Designing a minibinder against PnuC

The surface covered by the binder is a largely nonpolar stretch of helices and adjoining loops on PnuC, a nicotinamide riboside transporter from an Acidobacteriota bacterium. The 79-residue binder meets it mainly through its second helix. Every structure and outcome here is computed, and none is measured.

Target sequence: MSHWLAENWFELLAVVLTIYSIWLATKEDIWYYPTGLVALAMYTWLYFHAKLYAESLLQIICFALMVYGWYEWLYGGARHTQLPVTRTPRWGWMWGTAAGVLGSALTILVQLKFTDNPNPWVDSSLFAWSLVAQWMTARKWLENWLLWVVINTVSVPLYIVRWQHGAHLGLTAGLYVGLWLLAIKGYRDWRRSLASA

Starting binder: GKEEKIKELKKERKILIKLLKKAIKNFKKKLKKYLKKIKNGEKDVHKEQNAALLSLFFAQFYFAHLVAVIAEIEDLENQ

Predicted structure:
């Protein structure tokens, strides 16, 4: 156990902080952003040292989206007030879908050309759609939680398979189960917030 | 207005249920093929694994869209 902790403590801290940060997001708490940015930096480091350089680089892009989202939650409402929960507008669905499809295709092509990733199809798709979901979270659109449910449902079996081939991804499979549950909670909580507006 | 929006959403709901059923059938087909190859001890199953995971994604995408439509109908009917 102590040997396991010495090898896995940083991942464990990153998992706990990520879960806590997402729980704050379900409560519309602005502290989601500072705690989430720290967790994201920790996962950038984890992916880099696991030699998953594409995933590490893409986390940096997600960092920029979170900084944008921090500003939007504070000042994106009418007359620079707090941003309320709203439903995703038709244009959001249109551009989100286009970004997800085209982003997946682009990321697949980049990974096929520049990396030795043996399974770029699913990984690239999950990442591109995660960027779309993160953008929807930054806009405080209710349906961001439903997209996270989709992403997490696919991520659990993917990381279980990876865990069978590498011990360091086992906590990450557990993380995605936790995030799956939090996405359902987030949808319910934000739907209530939308109804009371 | 509101009643016309509800009517359009109910039409969309019906279409999504049909699409979801087809997507679930396709996922089951891809999963069965993948599991059969694993049971037979085949080693190169990347294509079947990808097909199963991607079909799961599409089924889940239709399910999520259906949940969103049902929720909007309920919210409009309770106003």
């Amino acid at each position: 156990m102590s040997h396991w902790l010495a090898e896995n403590w940083f991942e464990l801290l990153a998992v706990v902080l990520t879960i806590y940060s997402i729980w704050l997001a379900t409560k519309e708490d602005i502290w989601y952003y500072p705690t989430g940015l720290v967790a994201l930096a920790m996962y950038t480091w984890l992916y880099f040292h696991a030699k998953l350089y594409a995933e590490s680089l893409l986390q940096i892009i997600c960092f920029a989206l979170m900084v944008y989202g921090w500003y939007e939650w504070l000042y994106g409402g009418a007359r620079h007030t707090q941003l309320p929960v709203t439903r995703t507008p038709r244009w959001g669905w249109m551009w989100g879908t286009a970004a997800g499809v085209l982003g997946s295709a682009l990321t697949i092509l980049v990974q096929l050309k520049f990396t030795d990733n043996p399974n770029p199809w699913v990984d690239s798709s999950l990442f591109a759609w995660s960027l779309v979901a993160q953008w929807m979270t930054a806009r405080k659109w209710l349906e961001n939680w439903l997209l996270w449910v989709v992403i997490n449902t696919v991520s659990v079996p993917l990381y279980i398979v990876r865990w069978q081939h590498g011990a360091h991804l086992g906590l990450t499979a557990g993380l995605y189960v936790g995030l799956w549950l939090l996405a359902i909670k987030g949808y319910r909580d934000w739907r209530r917030s939308l109804a009371s507006a | 207005g509101k009643e016309e929006k509800i009517k359009e959403l109910k039409k969309e709901r019906k279409i999504l249920i049909k699409l979801l059923k087809k997507a679930i059938k396709n996922f089951k087909k891809k999963l069965k093929k993948y599991l059969k190859k694993i049971k037979n001890g085949e080693k190169d199953v990347h294509k079947e694994q990808n097909a199963a995971l991607l079909s799961l994604f599409f089924a889940q995408f239709y399910f999520a869209h259906l949940v969103a439509v049902i929720a909007e109908i309920e919210d409009l009917e309770n106003q």

Each candidate is made from the running best, initially the starting binder, and compared with it. Mutations are always in the binder.

Candidate 1. Ala71Tyr replaces an alanine that rests against target Arg191 and shares a backbone hydrogen bond with it. True or false: this mutation would favor predicted binding. Prediction: False; it strongly disfavors binding. No reliable pose emerges, perhaps because the ring cannot fit where a methyl group sat.

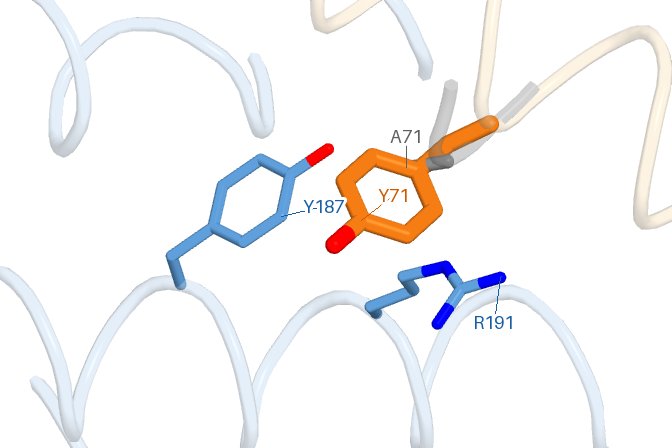
Ala71Tyr near target Tyr187 and Arg191, with the old side chain gray, the new one orange and target residues blue. Dashes in these pictures mark polar contacts in a single prediction; the text counts only contacts that most of the models share.

Candidate 2. Glu74Trp replaces a glutamate that forms a salt bridge with target Arg191. Is it true that modelled binding would be unaffected? Prediction: No, binding drops. The tryptophan only grazes Arg191, and contacts are both gained and lost further along the helix. A neutral ring apparently cannot make up for the charge pair.

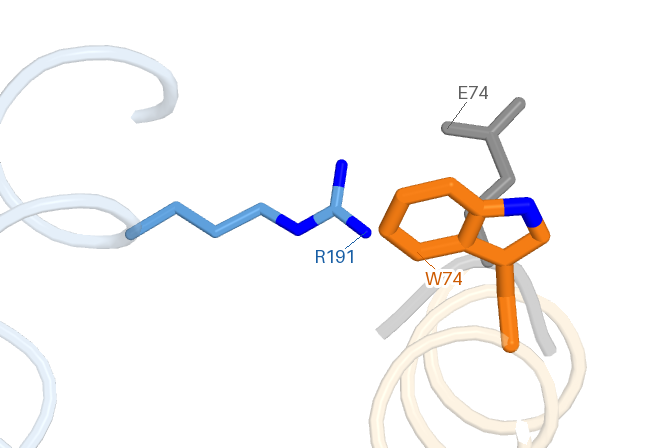
Glu74Trp near target Arg191.

Candidate 3. Ala64Ser changes an alanine lying against target Leu146. Does it bring about stronger predicted binding? Prediction: Yes, stronger binding results, and this becomes the running best. Serine keeps the contact and hydrogen-bonds to the backbone of Leu146, while binder Gln60 gains contact with target Val149. The hydroxyl probably helps by adding a polar anchor with little extra bulk.

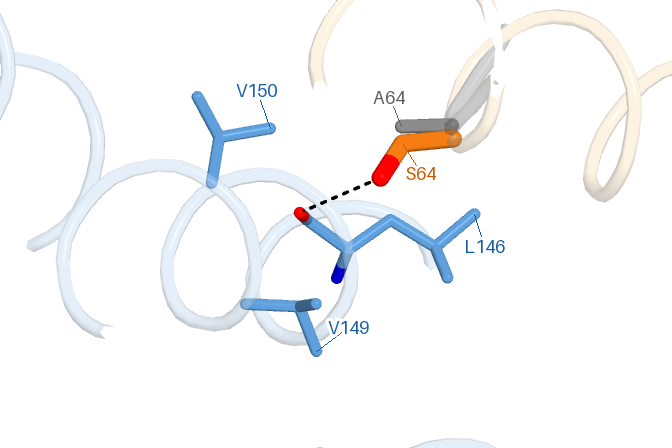
Ala64Ser beside target Leu146, Val149 and Val150.

Candidate 4. Asp75Tyr replaces an aspartate that forms salt bridges with target Arg87 and Arg191. Could it cost the binder some of its predicted grip? Prediction: Yes, the grip loosens greatly. The complex has no dependable pose. Tyrosine is bulky and uncharged, so it likely suits this site between arginines poorly.

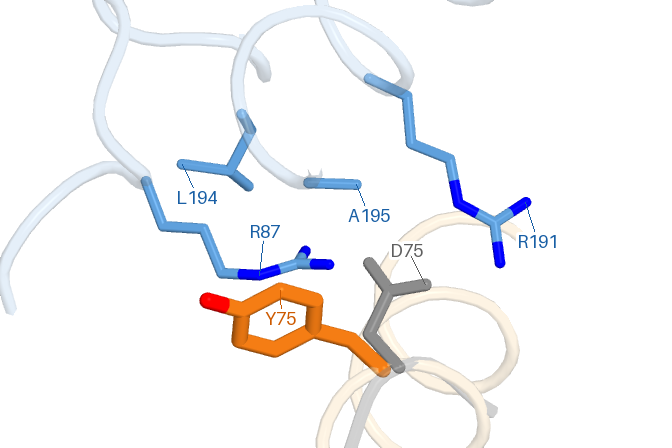
Asp75Tyr laid onto the earlier pose, near target Arg87 and Arg191.

Candidate 5. Ala68Val enlarges an alanine that only brushes target Arg87, Glu143, Leu146 and Tyr187. Does this make a better or a worse binder in the model? Prediction: A far worse binder. No convincing pose is found, suggesting that this partly polar hollow does not accept a branched, greasy side chain.

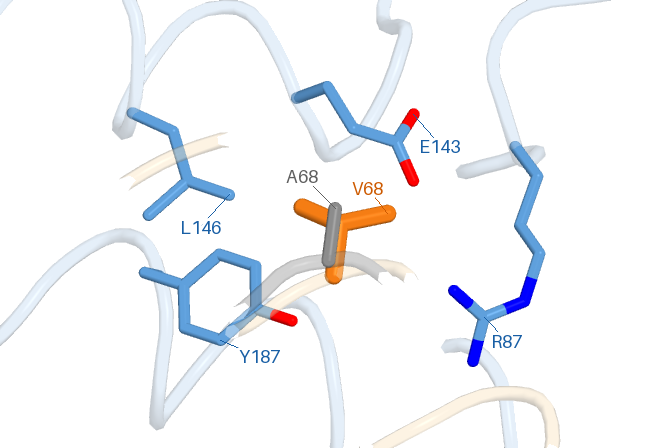
Ala68Val laid onto the earlier pose, among target Arg87, Glu143, Leu146 and Tyr187.

Candidate 6. Glu74Ser shortens the glutamate paired with target Arg191. True or false: this mutation would favor predicted binding. Prediction: False; it heavily disfavors binding. Serine makes no lasting target contact, and binder Val67 loses target Tyr187. As with tryptophan, the missing salt bridge is the likely cause.

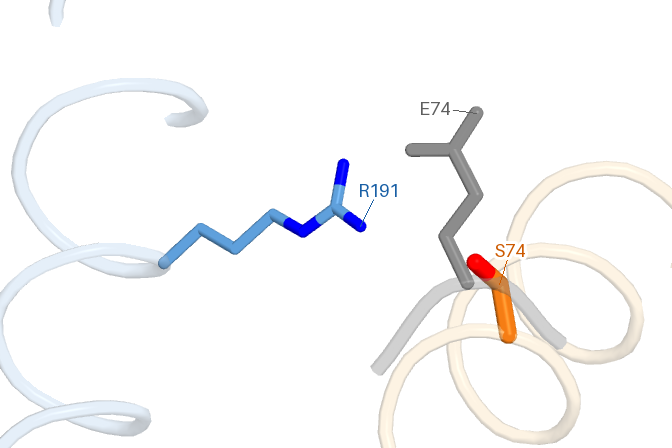
Glu74Ser near target Arg191.

Candidate 7. Leu53Lys replaces a leucine nestled against target Val122, Val154 and Pro157. Is it true that modelled binding would be unaffected? Prediction: No, binding drops sharply. The binder's placement becomes uncertain, plausibly because burying a charge among nonpolar side chains is costly.

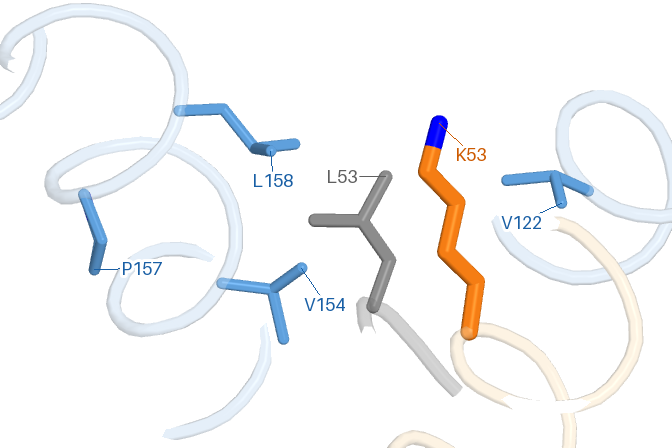
Leu53Lys among target Val122, Val154, Pro157 and Leu158.

Candidate 8. Asp75Glu lengthens the acid that bridges target Arg87 and Arg191. Does it bring about stronger predicted binding? Prediction: No, binding weakens greatly. No trustworthy pose remains even though the charge is preserved, so this site seems to depend on aspartate's shorter reach too.

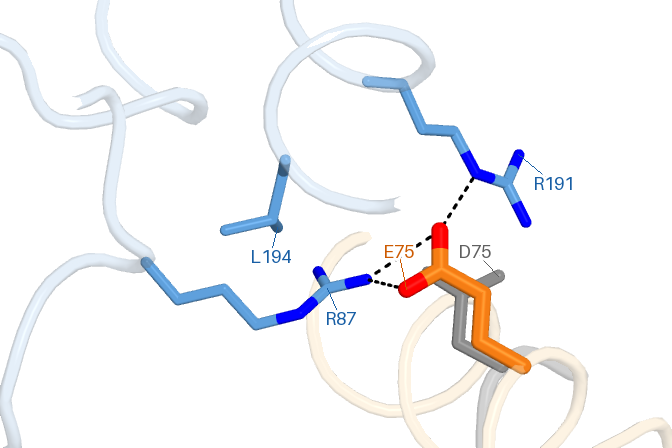
Asp75Glu near target Arg87, Arg191 and Leu194.

Candidate 9. His46Tyr + Phe57Leu + Asp75Glu alters a histidine touching target Asn119, a phenylalanine against target Trp129, Val150 and Val154, and the aspartate between the arginines. Could this cost the binder some of its predicted grip? Prediction: Yes, the grip loosens severely. No reliable pose is found. Asp75Glu does this alone, so the other two mutations cannot be judged.

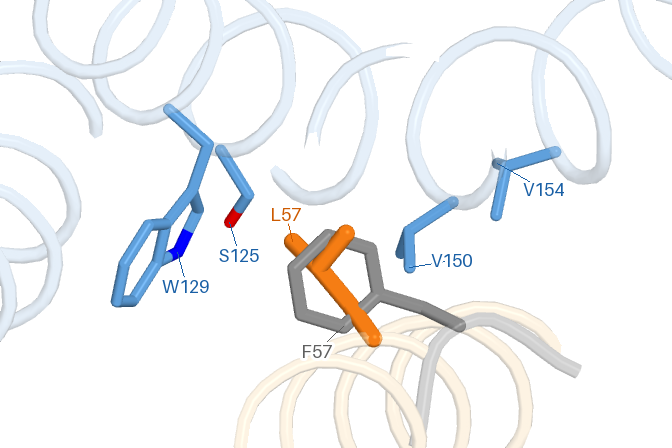
Phe57Leu near target Ser125, Trp129, Val150 and Val154.

Candidate 10. Tyr34Trp + Ser64Gln + Glu74Lys changes a first-helix tyrosine grazing target Val161, the serine bonded to target Leu146, and the glutamate paired with target Arg191. Is the modelled binder better or worse? Prediction: Far worse. It finds no settled pose. Lysine might repel Arg191 and glutamine might crowd Leu146, but their effects are not separated here.

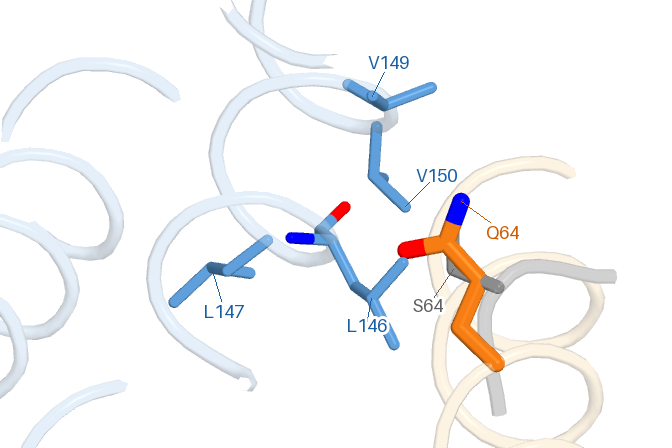
Ser64Gln beside target Leu146, Leu147, Val149 and Val150.

Candidate 11. Tyr34Arg replaces the tyrosine that lightly touches target Val161. True or false: this mutation would favor predicted binding. Prediction: False; it strongly disfavors binding. Arginine holds no steady target contact, the pose shifts, and binder Leu53 loses target Val154 and Pro157. The tyrosine's faint contact does not explain so large an effect.

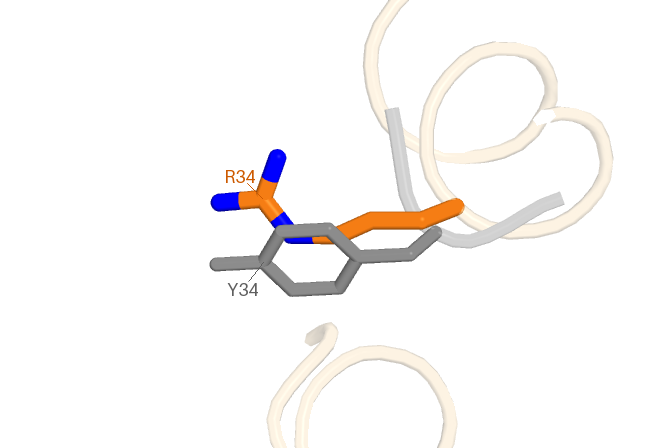
Tyr34Arg, with the old binder laid onto the new pose and no target residue close enough to draw.

Candidate 12. Asn50Arg replaces an asparagine that hydrogen-bonds to target Asn119 and touches Val122. Is it true that modelled binding would be unaffected? Prediction: No, binding falls steeply. Arginine lies against target Trp121 instead, and binder Ser64 loses its hydrogen bond. A long, positive side chain seems a poor match for this spot.

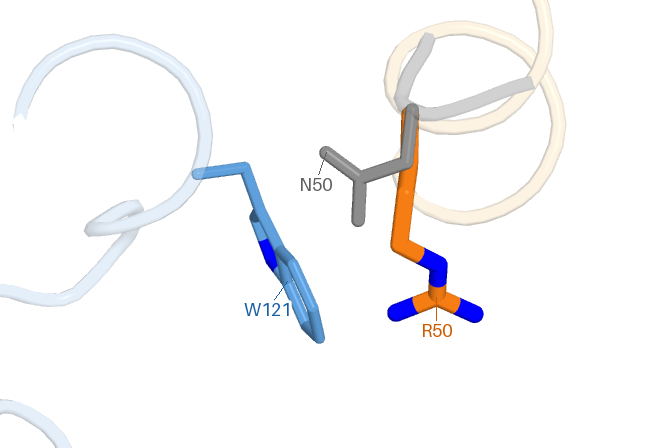
Asn50Arg near target Trp121, with the old binder laid onto the new pose.

Candidate 13. Phe57Met replaces the ring that sits against target Trp129, Val150 and Val154. Does it bring about stronger predicted binding? Prediction: Yes, binding strengthens, giving a new running best that also retains Ala64Ser. Methionine keeps those contacts and adds target Ser125, although binder Leu53 and Leu56 lose Val154. Its flexible, nonpolar chain may follow the surface better than a rigid ring.

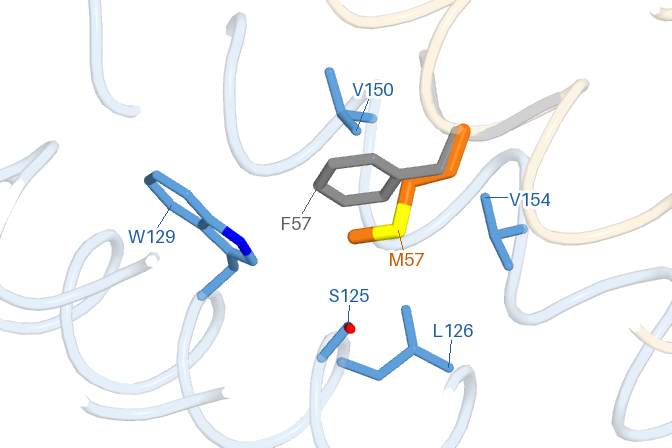
Phe57Met among target Ser125, Leu126, Trp129, Val150 and Val154.

Candidate 14. Asn50Glu + Ala68Ser + Ala71Asp changes the asparagine now resting on target Asn119, the alanine skimming target Glu143 and its neighbors, and the alanine against target Arg191. Could this cost the binder some of its predicted grip? Prediction: No, the grip tightens, and all three mutations join the running best. Glu50 hydrogen-bonds to the backbone of target Trp121 and Val122, near a helix start where exposed amide groups typically welcome an acid. Ser68 hydrogen-bonds to Glu143, while Asp71 hydrogen-bonds to target Tyr187 and forms a salt bridge with Arg191. Any of these could contribute, so the credit belongs to the set.

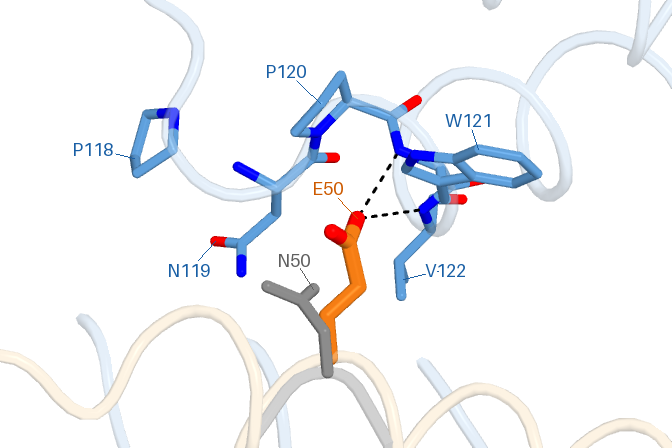
Asn50Glu beside target Pro118, Asn119, Pro120, Trp121 and Val122.

Candidate 15. Asp71Asn neutralizes the aspartate that engages target Tyr187 and Arg191. Does this make a better or a worse binder in the model? Prediction: Neither; it stays comparable, and the running best keeps aspartate. Asparagine hydrogen-bonds to both residues, suggesting that a compact polar group serves here without a charge.

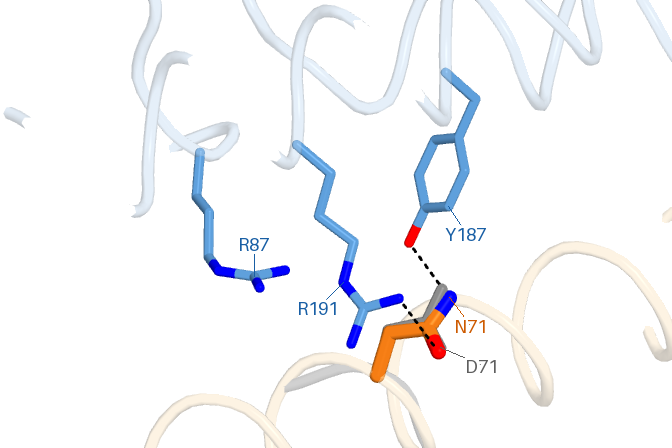
Asp71Asn near target Arg87, Tyr187 and Arg191.

Candidate 16. Glu50Arg reverses the charge of the residue that touches target Asn119 and bonds to the backbone of Trp121 and Val122. True or false: this mutation would favor predicted binding. Prediction: False; it greatly disfavors binding. Arginine keeps only contact with Trp121, and binder Met57 loses target Val150. Unlike asparagine or glutamate, its side chain cannot accept hydrogen bonds, which may explain both arginine results.

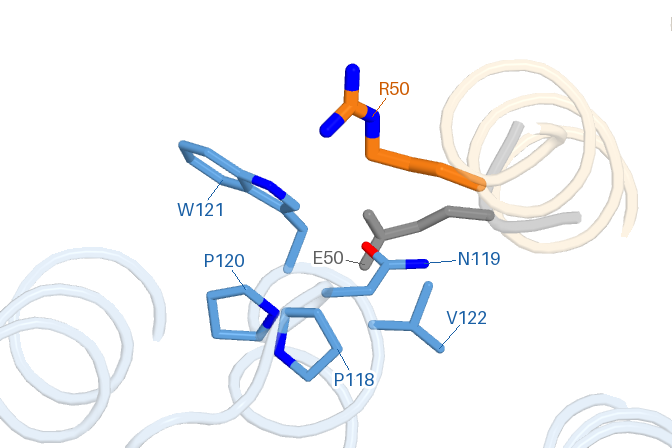
Glu50Arg beside target Pro118, Asn119, Pro120, Trp121 and Val122.

The overall best is candidate 14, carrying Asn50Glu + Phe57Met + Ala64Ser + Ala68Ser + Ala71Asp. Its interface is modelled with confidence, and it is predicted to bind far better than the starting binder.

Final binder: GKEEKIKELKKERKILIKLLKKAIKNFKKKLKKYLKKIKNGEKDVHKEQEAALLSLMFAQFYFSHLVSVIDEIEDLENQ

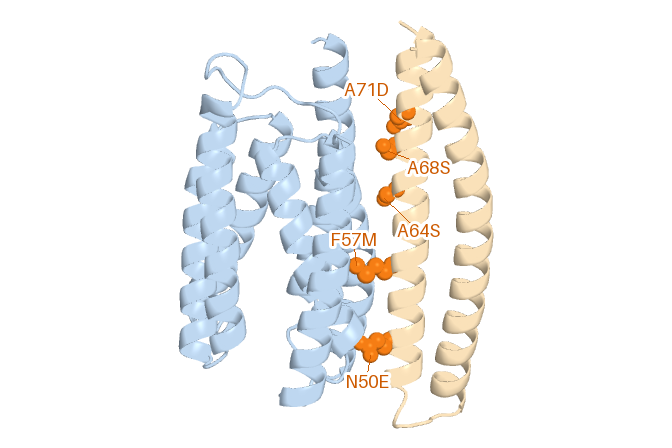
The whole final complex, with the target pale blue, the binder pale orange and side chains that differ from the start as orange spheres.

For this target, the predictions favor a nonpolar core flanked by well-fitted polar groups. Binder Leu53 and a flexible Met57 cover the patch around target Val122, Trp129, Val150 and Pro157, while a small Ser64 bonds to the backbone of target Leu146. At one end, binder Glu74 and Asp75 pair with target Arg191, and Asp75 also with Arg87. Binder position 71 takes aspartate or asparagine about equally well. Binder Glu50, facing the backbone of target Trp121 and Val122, and Ser68, facing target Glu143, are supported only as part of a set.

In the binder, the predictions argue against positive charge at 34, 50 or 53, valine at 68, tyrosine at 71 or 75, removing the acid at 74, and even lengthening the one at 75.